# Redesigning a minibinder for an electron transfer flavoprotein subunit

The target is the electron transfer flavoprotein small subunit from Actinomycetes.

Target sequence: MTIAAALKLVDLRPDIDPLTGTVRLRHRRATHTLGVSPADMAALETALRIGEAWGQEVVAVSVGPPEAAEILRDALSVGATRAVRVELPTAGPHGSAGSSTVAAALASVLKPAGPAPAGVVVCGNASTDRGSGAVPAFLADELGAAQALGLVSLEARGPDGSRELRAVRRLDGGRREVLRVPTPAVVSVEAGVARLRRAPLEAMLERGSLSVETALAPAPRDGFSGFPQRPGPFRPRPRALPAPDPAASARQRALALVSVTMRGAPRIVTATPEEAAEELLAYLRETGHLPPDTGRR

Starting binder: GRRERILRGFRIVLRIFNNALSEILARDDPDDEEMIRFLKEVLREIIRRLGMSPEEVRRLARAVARSSLNGFPEEFLEMVEEVLS

Structure prediction before any mutation:
């Protein structure tokens, strides 16, 4: 049973034009700021350790543009057995994929009939500026897998070669919850779970010969479902806001936990319950998870 | 058909909300009650718009709770029941 590490290419230090406040994406230096989050690095190390403990292969997988091959080549240099870049058929030059599309692309590779089937998928836990990150929910549904999210420990443990995962989640008051995770599973780990190993010198010297496979994601289930999103002007990353009243802040945090990522511009960070419901349902219709709205009940 | 797609989409909604509730409760946020109230209001509106019956909601919620291992399955099912009441 193969172990997968799902890695996302992110901009670690965007280059902002001081005159306009816009992101300069065409500068050669910008490709040097691309990488993986600390949580994704921990996910990769965790996957490598499970693979070592079980004597199993580890596949690094990333849904992303050709530039994602670099983070995947890094994964190979630290010991991943295979690396697969999943190309989206509809991604434009500046487009980003929403959570449902990312999950479907991952599932197309990782499912039992896929080119790199995996029984355990390890992701980095979502960071604070992206809310809950709905990718694990969509992915677990696609794979018919169990979920264990937000882990502070994940280890391969099992008597006499049984392949059990022992996980720990932090609870309030310093308490911890110990879990036995069955397979197939989708799990996410916090950044502090593990520190990614360094590539040995030999692997660094041979990095240019490391082969990253490419898979094409299938078309969306309902590719005509009434998108597209209108592109908006790029807006700078939100600054720290004045402390809102406690009720508004609580609603913003709750909204972030149920929000799904959409292509392009940042979503509205406040909503009434009715607006939040409408937005989630519209997204599920766009992505083929709900039928079109007929206006009937 | 159409109903089967609605049930599938709603199952995903329940997974998202189960994960959200689990995050709130695990962190012991001082605003837990307000955050959970917001989740219930959103979920109630979704149930209304999709025309979900209480039996369909309960069946799917139990299935989602069983598949989520690092959670608060009793609290999730309680939240769903409060939305239905």

All structures and binding effects here are computed rather than measured, and they could be mistaken.

## I12V/R49N

With I12V/R49N, predicted affinity declines from the starting design. In the binder's first helix, Val12 keeps the target's Phe138 and Asp141 but loses His289, which the longer isoleucine reaches. In the second helix, Asn49 trades arginine's salt bridge with target Glu278 for a hydrogen bond to Arg285. Either loss could matter.

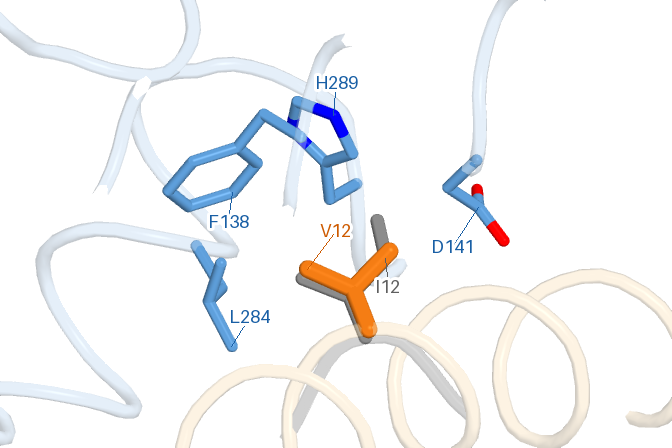
I12V beside Phe138, Asp141 and His289, with the old side chain gray, the new one orange and target residues blue. These views use one predicted model apiece and draw its polar contacts as dashes; the text follows the consensus of the predictions, so the two can differ.

## R5M/L50I

The predicted call on R5M/L50I is enhanced binding. Near the binder's N-terminus, Met5 gives up a salt bridge to target Asp222 and a hydrogen bond to the Leu290 backbone, and lies along His289, Leu290 and Pro291. A flexible, nonpolar side chain may suit this loop. Binder Ile50 keeps target Leu281 and exchanges Leu290 for Thr294. This variant becomes the current lead.

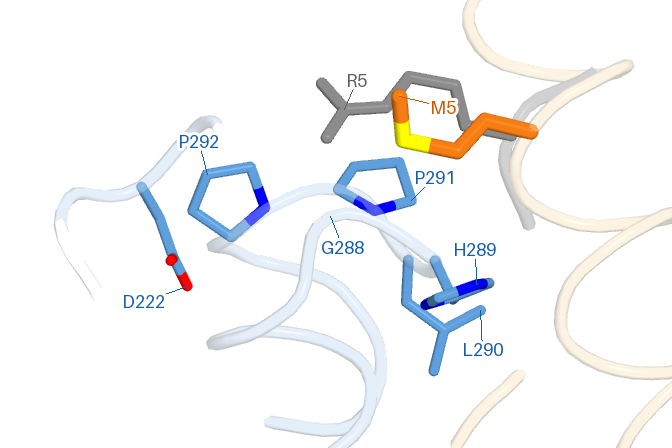
R5M with target Asp222, His289, Leu290 and Pro291.

## M35Q/F72Y

If M35Q/F72Y is made, the binder is expected to bind better. Gln35, in its second helix, stays against target Ala250 and Ala254 but leaves Arg253. In a binder loop, Tyr72 loses target Arg169, keeps Leu171 and hydrogen bonds to Asp172's side chain and backbone. The added hydroxyl is a plausible source of the gain, though it isn't tested alone. Both changes carry forward.

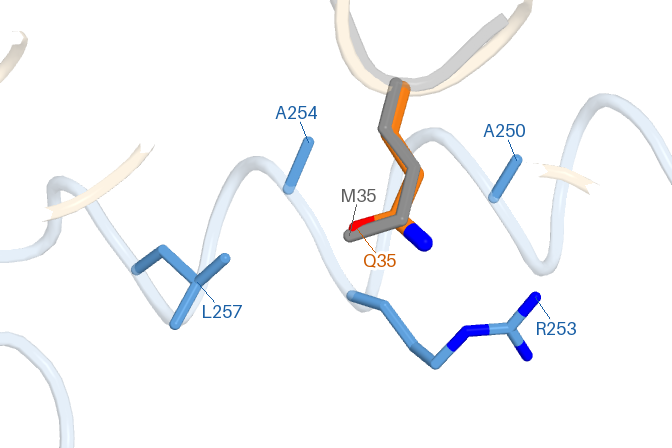
M35Q with target Ala250, Arg253 and Ala254.

## R15E/E45K/R49L

In the model, R15E/E45K/R49L seems to hurt binding. The binder's Glu15 hydrogen bonds to target Gln147 but cannot replace arginine's salt bridge with Asp141. Leu49 retains only target Leu281, dropping the Glu278 salt bridge and a hydrogen bond to Glu274's backbone. Lys45 removes a like-charge pairing with Glu274, but any benefit is apparently outweighed. The current lead stays.

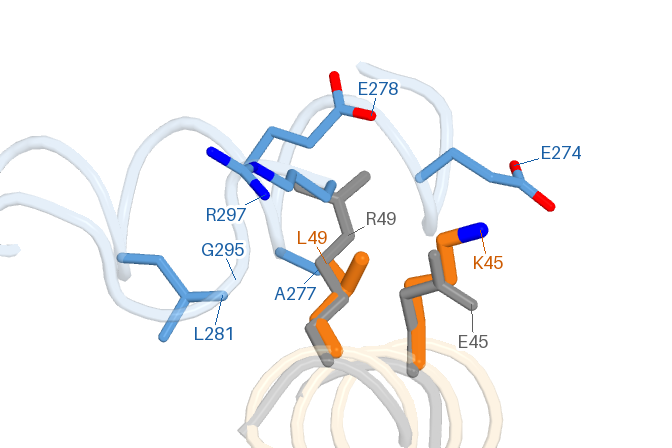
R49L and E45K with target Glu274, Glu278 and Leu281.

## S22R/G71E

Swapped into the current lead, S22R/G71E impairs predicted binding. Binder position 22 switches its hydrogen bond from target Arg169 to the Leu149 backbone. Glu71, replacing a loop glycine that hardly meets the target, gains a salt bridge with Arg169, while its neighbor Tyr72 slips off target Leu171. The loop may need glycine's flexibility more than another charge pair.

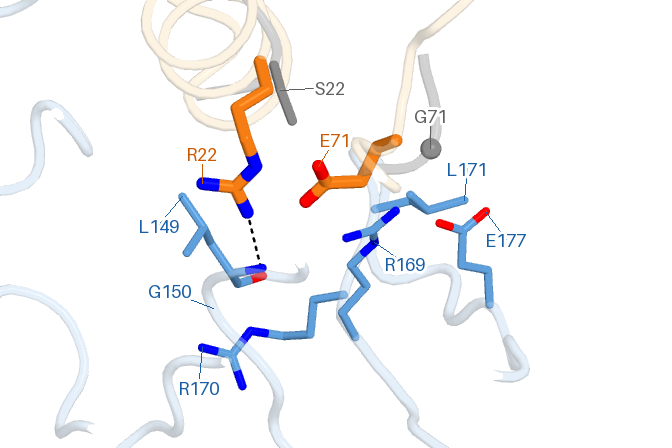
G71E and S22R with target Leu149, Arg169 and Leu171.

## E23S/R27M

Modelled affinity falls below the current lead with E23S/R27M. Both sit late in the binder's first helix. Ser23 touches target Leu257 as glutamate does, and position 27 only grazes the target with either side chain. Local contacts don't explain the decline, although binder Arg15 loses its salt bridge to target Asp141.

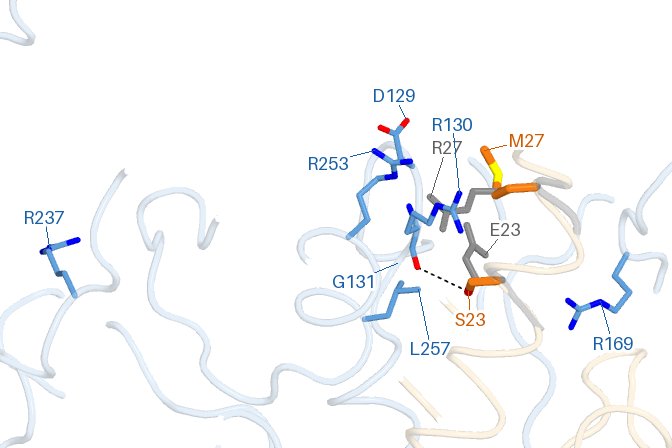
E23S and R27M with target Arg130, Arg253 and Leu257.

## R2E/I16L/A26R

For R2E/I16L/A26R, the prediction is stronger binding. All three lie in the binder's first helix. Leu16 moves from target Phe138 and Val258 to Ala134 and Val260. Arg26 reaches much farther than alanine, resting against target Leu171 and pairing with Glu190, despite the nearby positive charges of Arg169 and Arg170. Glu2 keeps target Pro291 but loses a salt bridge to Asp293.

Better nonpolar fit or the new charge pair could be responsible. The trio joins the current lead.

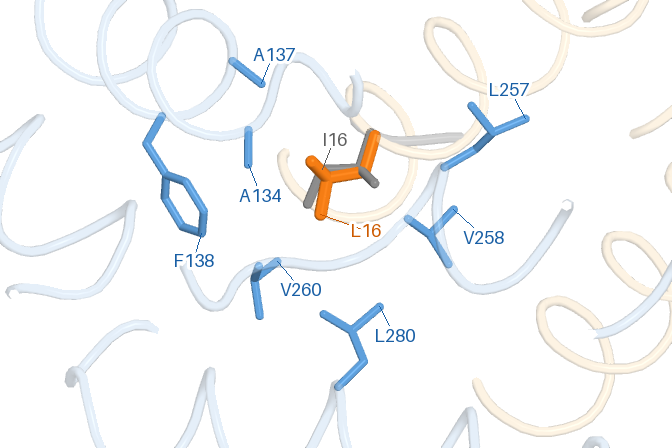
I16L with target Ala134, Phe138, Val258 and Val260.

## R15Y/V42M

Make R15Y/V42M, and the binder is predicted to bind worse. Its Tyr15 only brushes the target, forfeiting the salt bridge to Asp141. Met42, in the second helix, keeps valine's contacts and adds target Val258 and Leu280, while binder Val13 loses Leu280. As with R15E, the missing arginine is a likely cost.

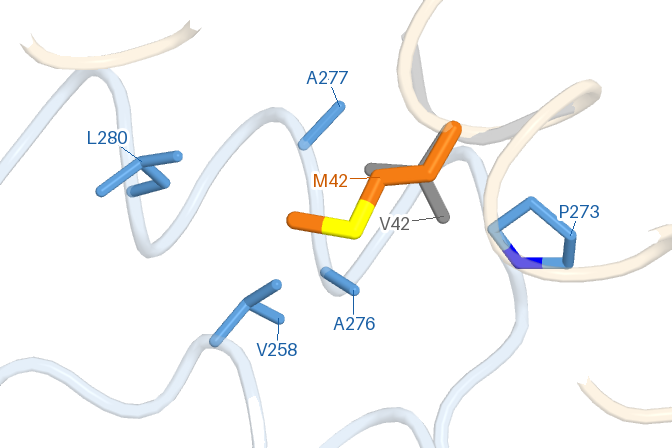
V42M with target Val258, Pro273, Ala276, Ala277 and Leu280.

## G9M/F38Y/R49F

G9M/F38Y/R49F seems to hurt predicted binding severely, and the binder shifts on the target. Its Phe38 normally nestles among target Arg251, Ala254, Leu255, Thr272, Pro273 and Ala276, but Tyr38 finds no lasting contact. Neither does Phe49, which abandons the salt bridge to target Glu278. Met9 just skims target Leu280.

A hydroxyl in a largely nonpolar pocket, or bulk in place of glycine, could dislodge the helices, but the shift prevents assigning blame.

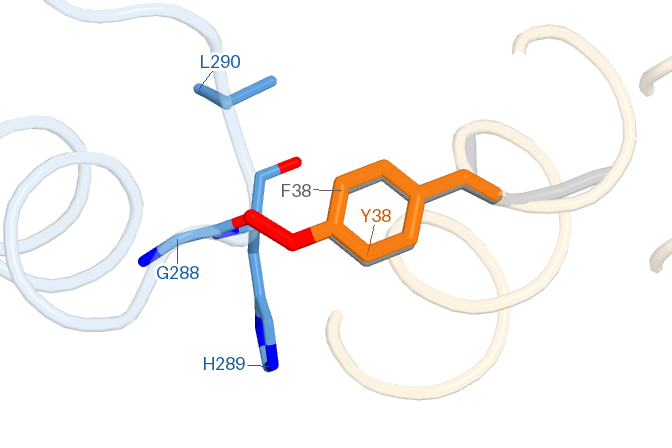
F38Y, with the old binder overlaid on the new pose, alongside target Gly288, His289 and Leu290.

## F17H/D28G

Introducing F17H/D28G weakens computed binding. The binder's Phe17 leans on target Val258, a contact the more polar histidine fails to hold. Gly28, in the following loop, ends a like-charge encounter with target Asp172 but also loses touch with it. Reduced nonpolar contact or a looser loop may explain the drop.

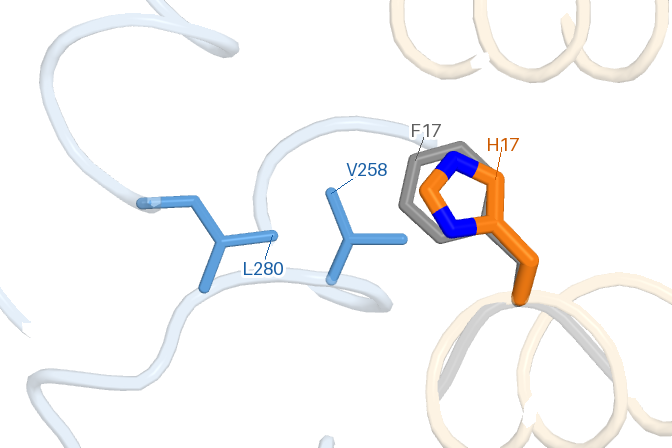
F17H with target Val258 and Leu280.

## S22A/V42F

With S22A/V42F, predicted affinity stays about level with the current lead. Binder Ala22 cannot make serine's hydrogen bond to target Arg169. Phe42 gains target Val258 and Leu280 but loses Pro273, and binder Val13 again loses Leu280. The larger side chain may simply redistribute the packing. Neither change is kept.

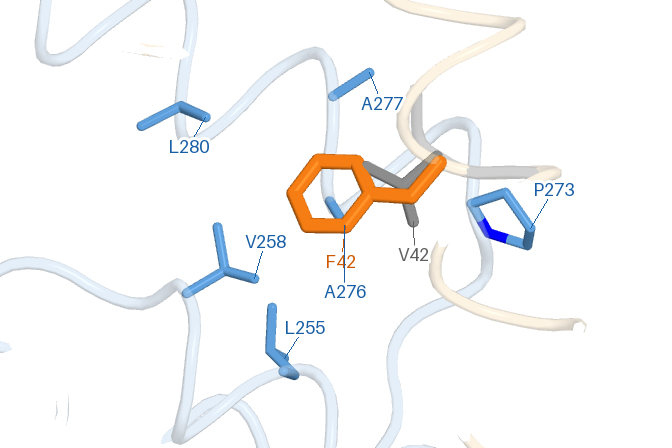
V42F with target Val258, Pro273, Ala276 and Leu280.

## I6N/E45F

The call on I6N/E45F is no real effect on predicted binding. Binder Asn6 keeps target Pro291 but loses Thr294. Phe45 removes the negative charge beside target Glu274 and trades Ala277 for Pro273. These positions may be tolerant, or their effects may cancel. The current lead stands.

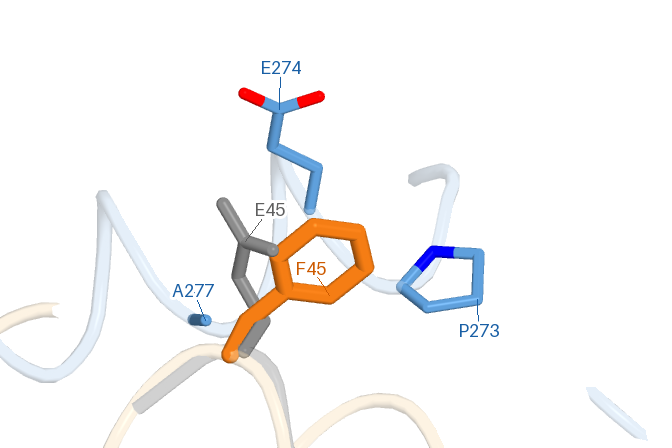
E45F with target Pro273, Glu274 and Ala277.

## Q35M/V42M

If Q35M/V42M is made, the binder should bind about equally well in the model. Its restored Met35 regains target Arg253, and Met42 again adds Val258 and Leu280. Neither is adopted. Unless their effects offset, this points toward Tyr72 for the earlier M35Q/F72Y gain, and toward Tyr15 for the R15Y/V42M loss.

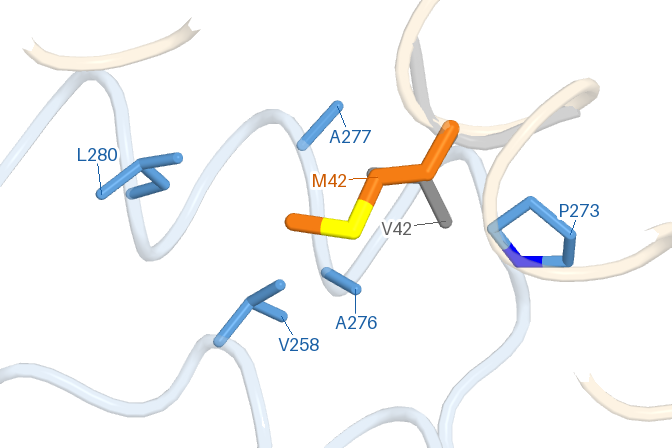
V42M with target Val258, Ala276, Ala277 and Leu280.

## R27I/L69K

R27I/L69K appears to damage predicted binding badly. Binder Ile27 sheds a like-charge pairing with target Arg237 and makes little contact. In the binder's loop, Lys69 keeps leucine's backbone hydrogen bond to target Gln147 and its contact with Val181, but trades Leu179 for Ala146 and Pro182.

A charge on this nonpolar patch may be costly. The binder also loses Arg26's salt bridge to target Glu190 and Tyr72's contacts with Leu171 and the Asp172 backbone.

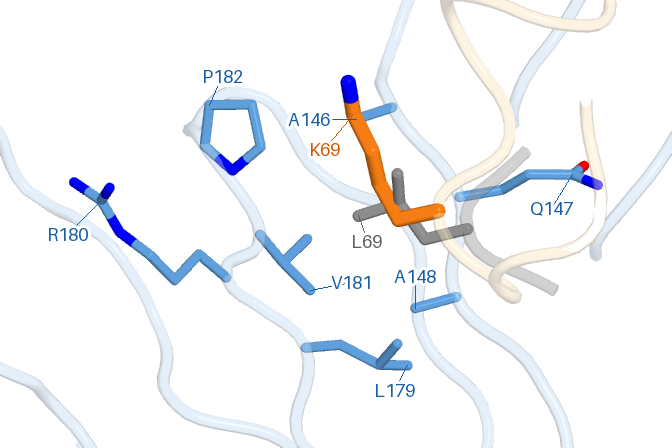
L69K with target Ala146, Gln147, Leu179, Val181 and Pro182.

## The final design

The best design overall combines R2E/R5M/I16L/A26R/M35Q/L50I/F72Y. It is predicted to bind far better than the start, with a confidently modelled interface.

Final binder: GEREMILRGFRIVLRLFNNALSEILRRDDPDDEEQIRFLKEVLREIIRRIGMSPEEVRRLARAVARSSLNGYPEEFLEMVEEVLS

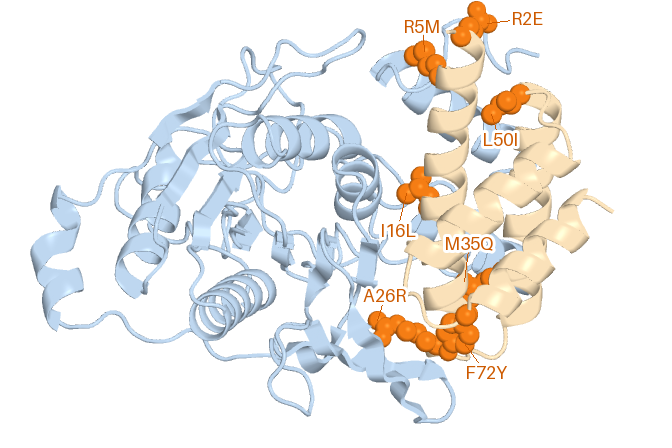
The final complex, with the target pale blue, the binder pale orange and changed side chains as orange spheres.

## What this target wants

The predictions favor a nonpolar center, though every change was tested alongside others. The binder's Ile12, Leu16 and Phe17 cover target Phe138, Ala134, Val260 and Val258, while Phe38 fills the pocket around Leu255 and Pro273. On the flanks, binder Met5 follows the target's Leu290 loop, Ile50 meets Leu281, and Leu69 covers Leu179 and Val181.

Around that center, the models favor arginines at binder positions 15, 26 and 49, facing target Asp141, Glu190 and Glu278, and a tyrosine at 72 to hydrogen bond with Asp172. Binder positions 6, 35, 42 and 45 look more forgiving, with no predicted gain from the variants that enlarge 42.

The predictions argue against replacing Arg15 or Arg49, adding polarity at binder positions 17, 38 or 69, and putting large side chains in place of Gly9 or Gly71.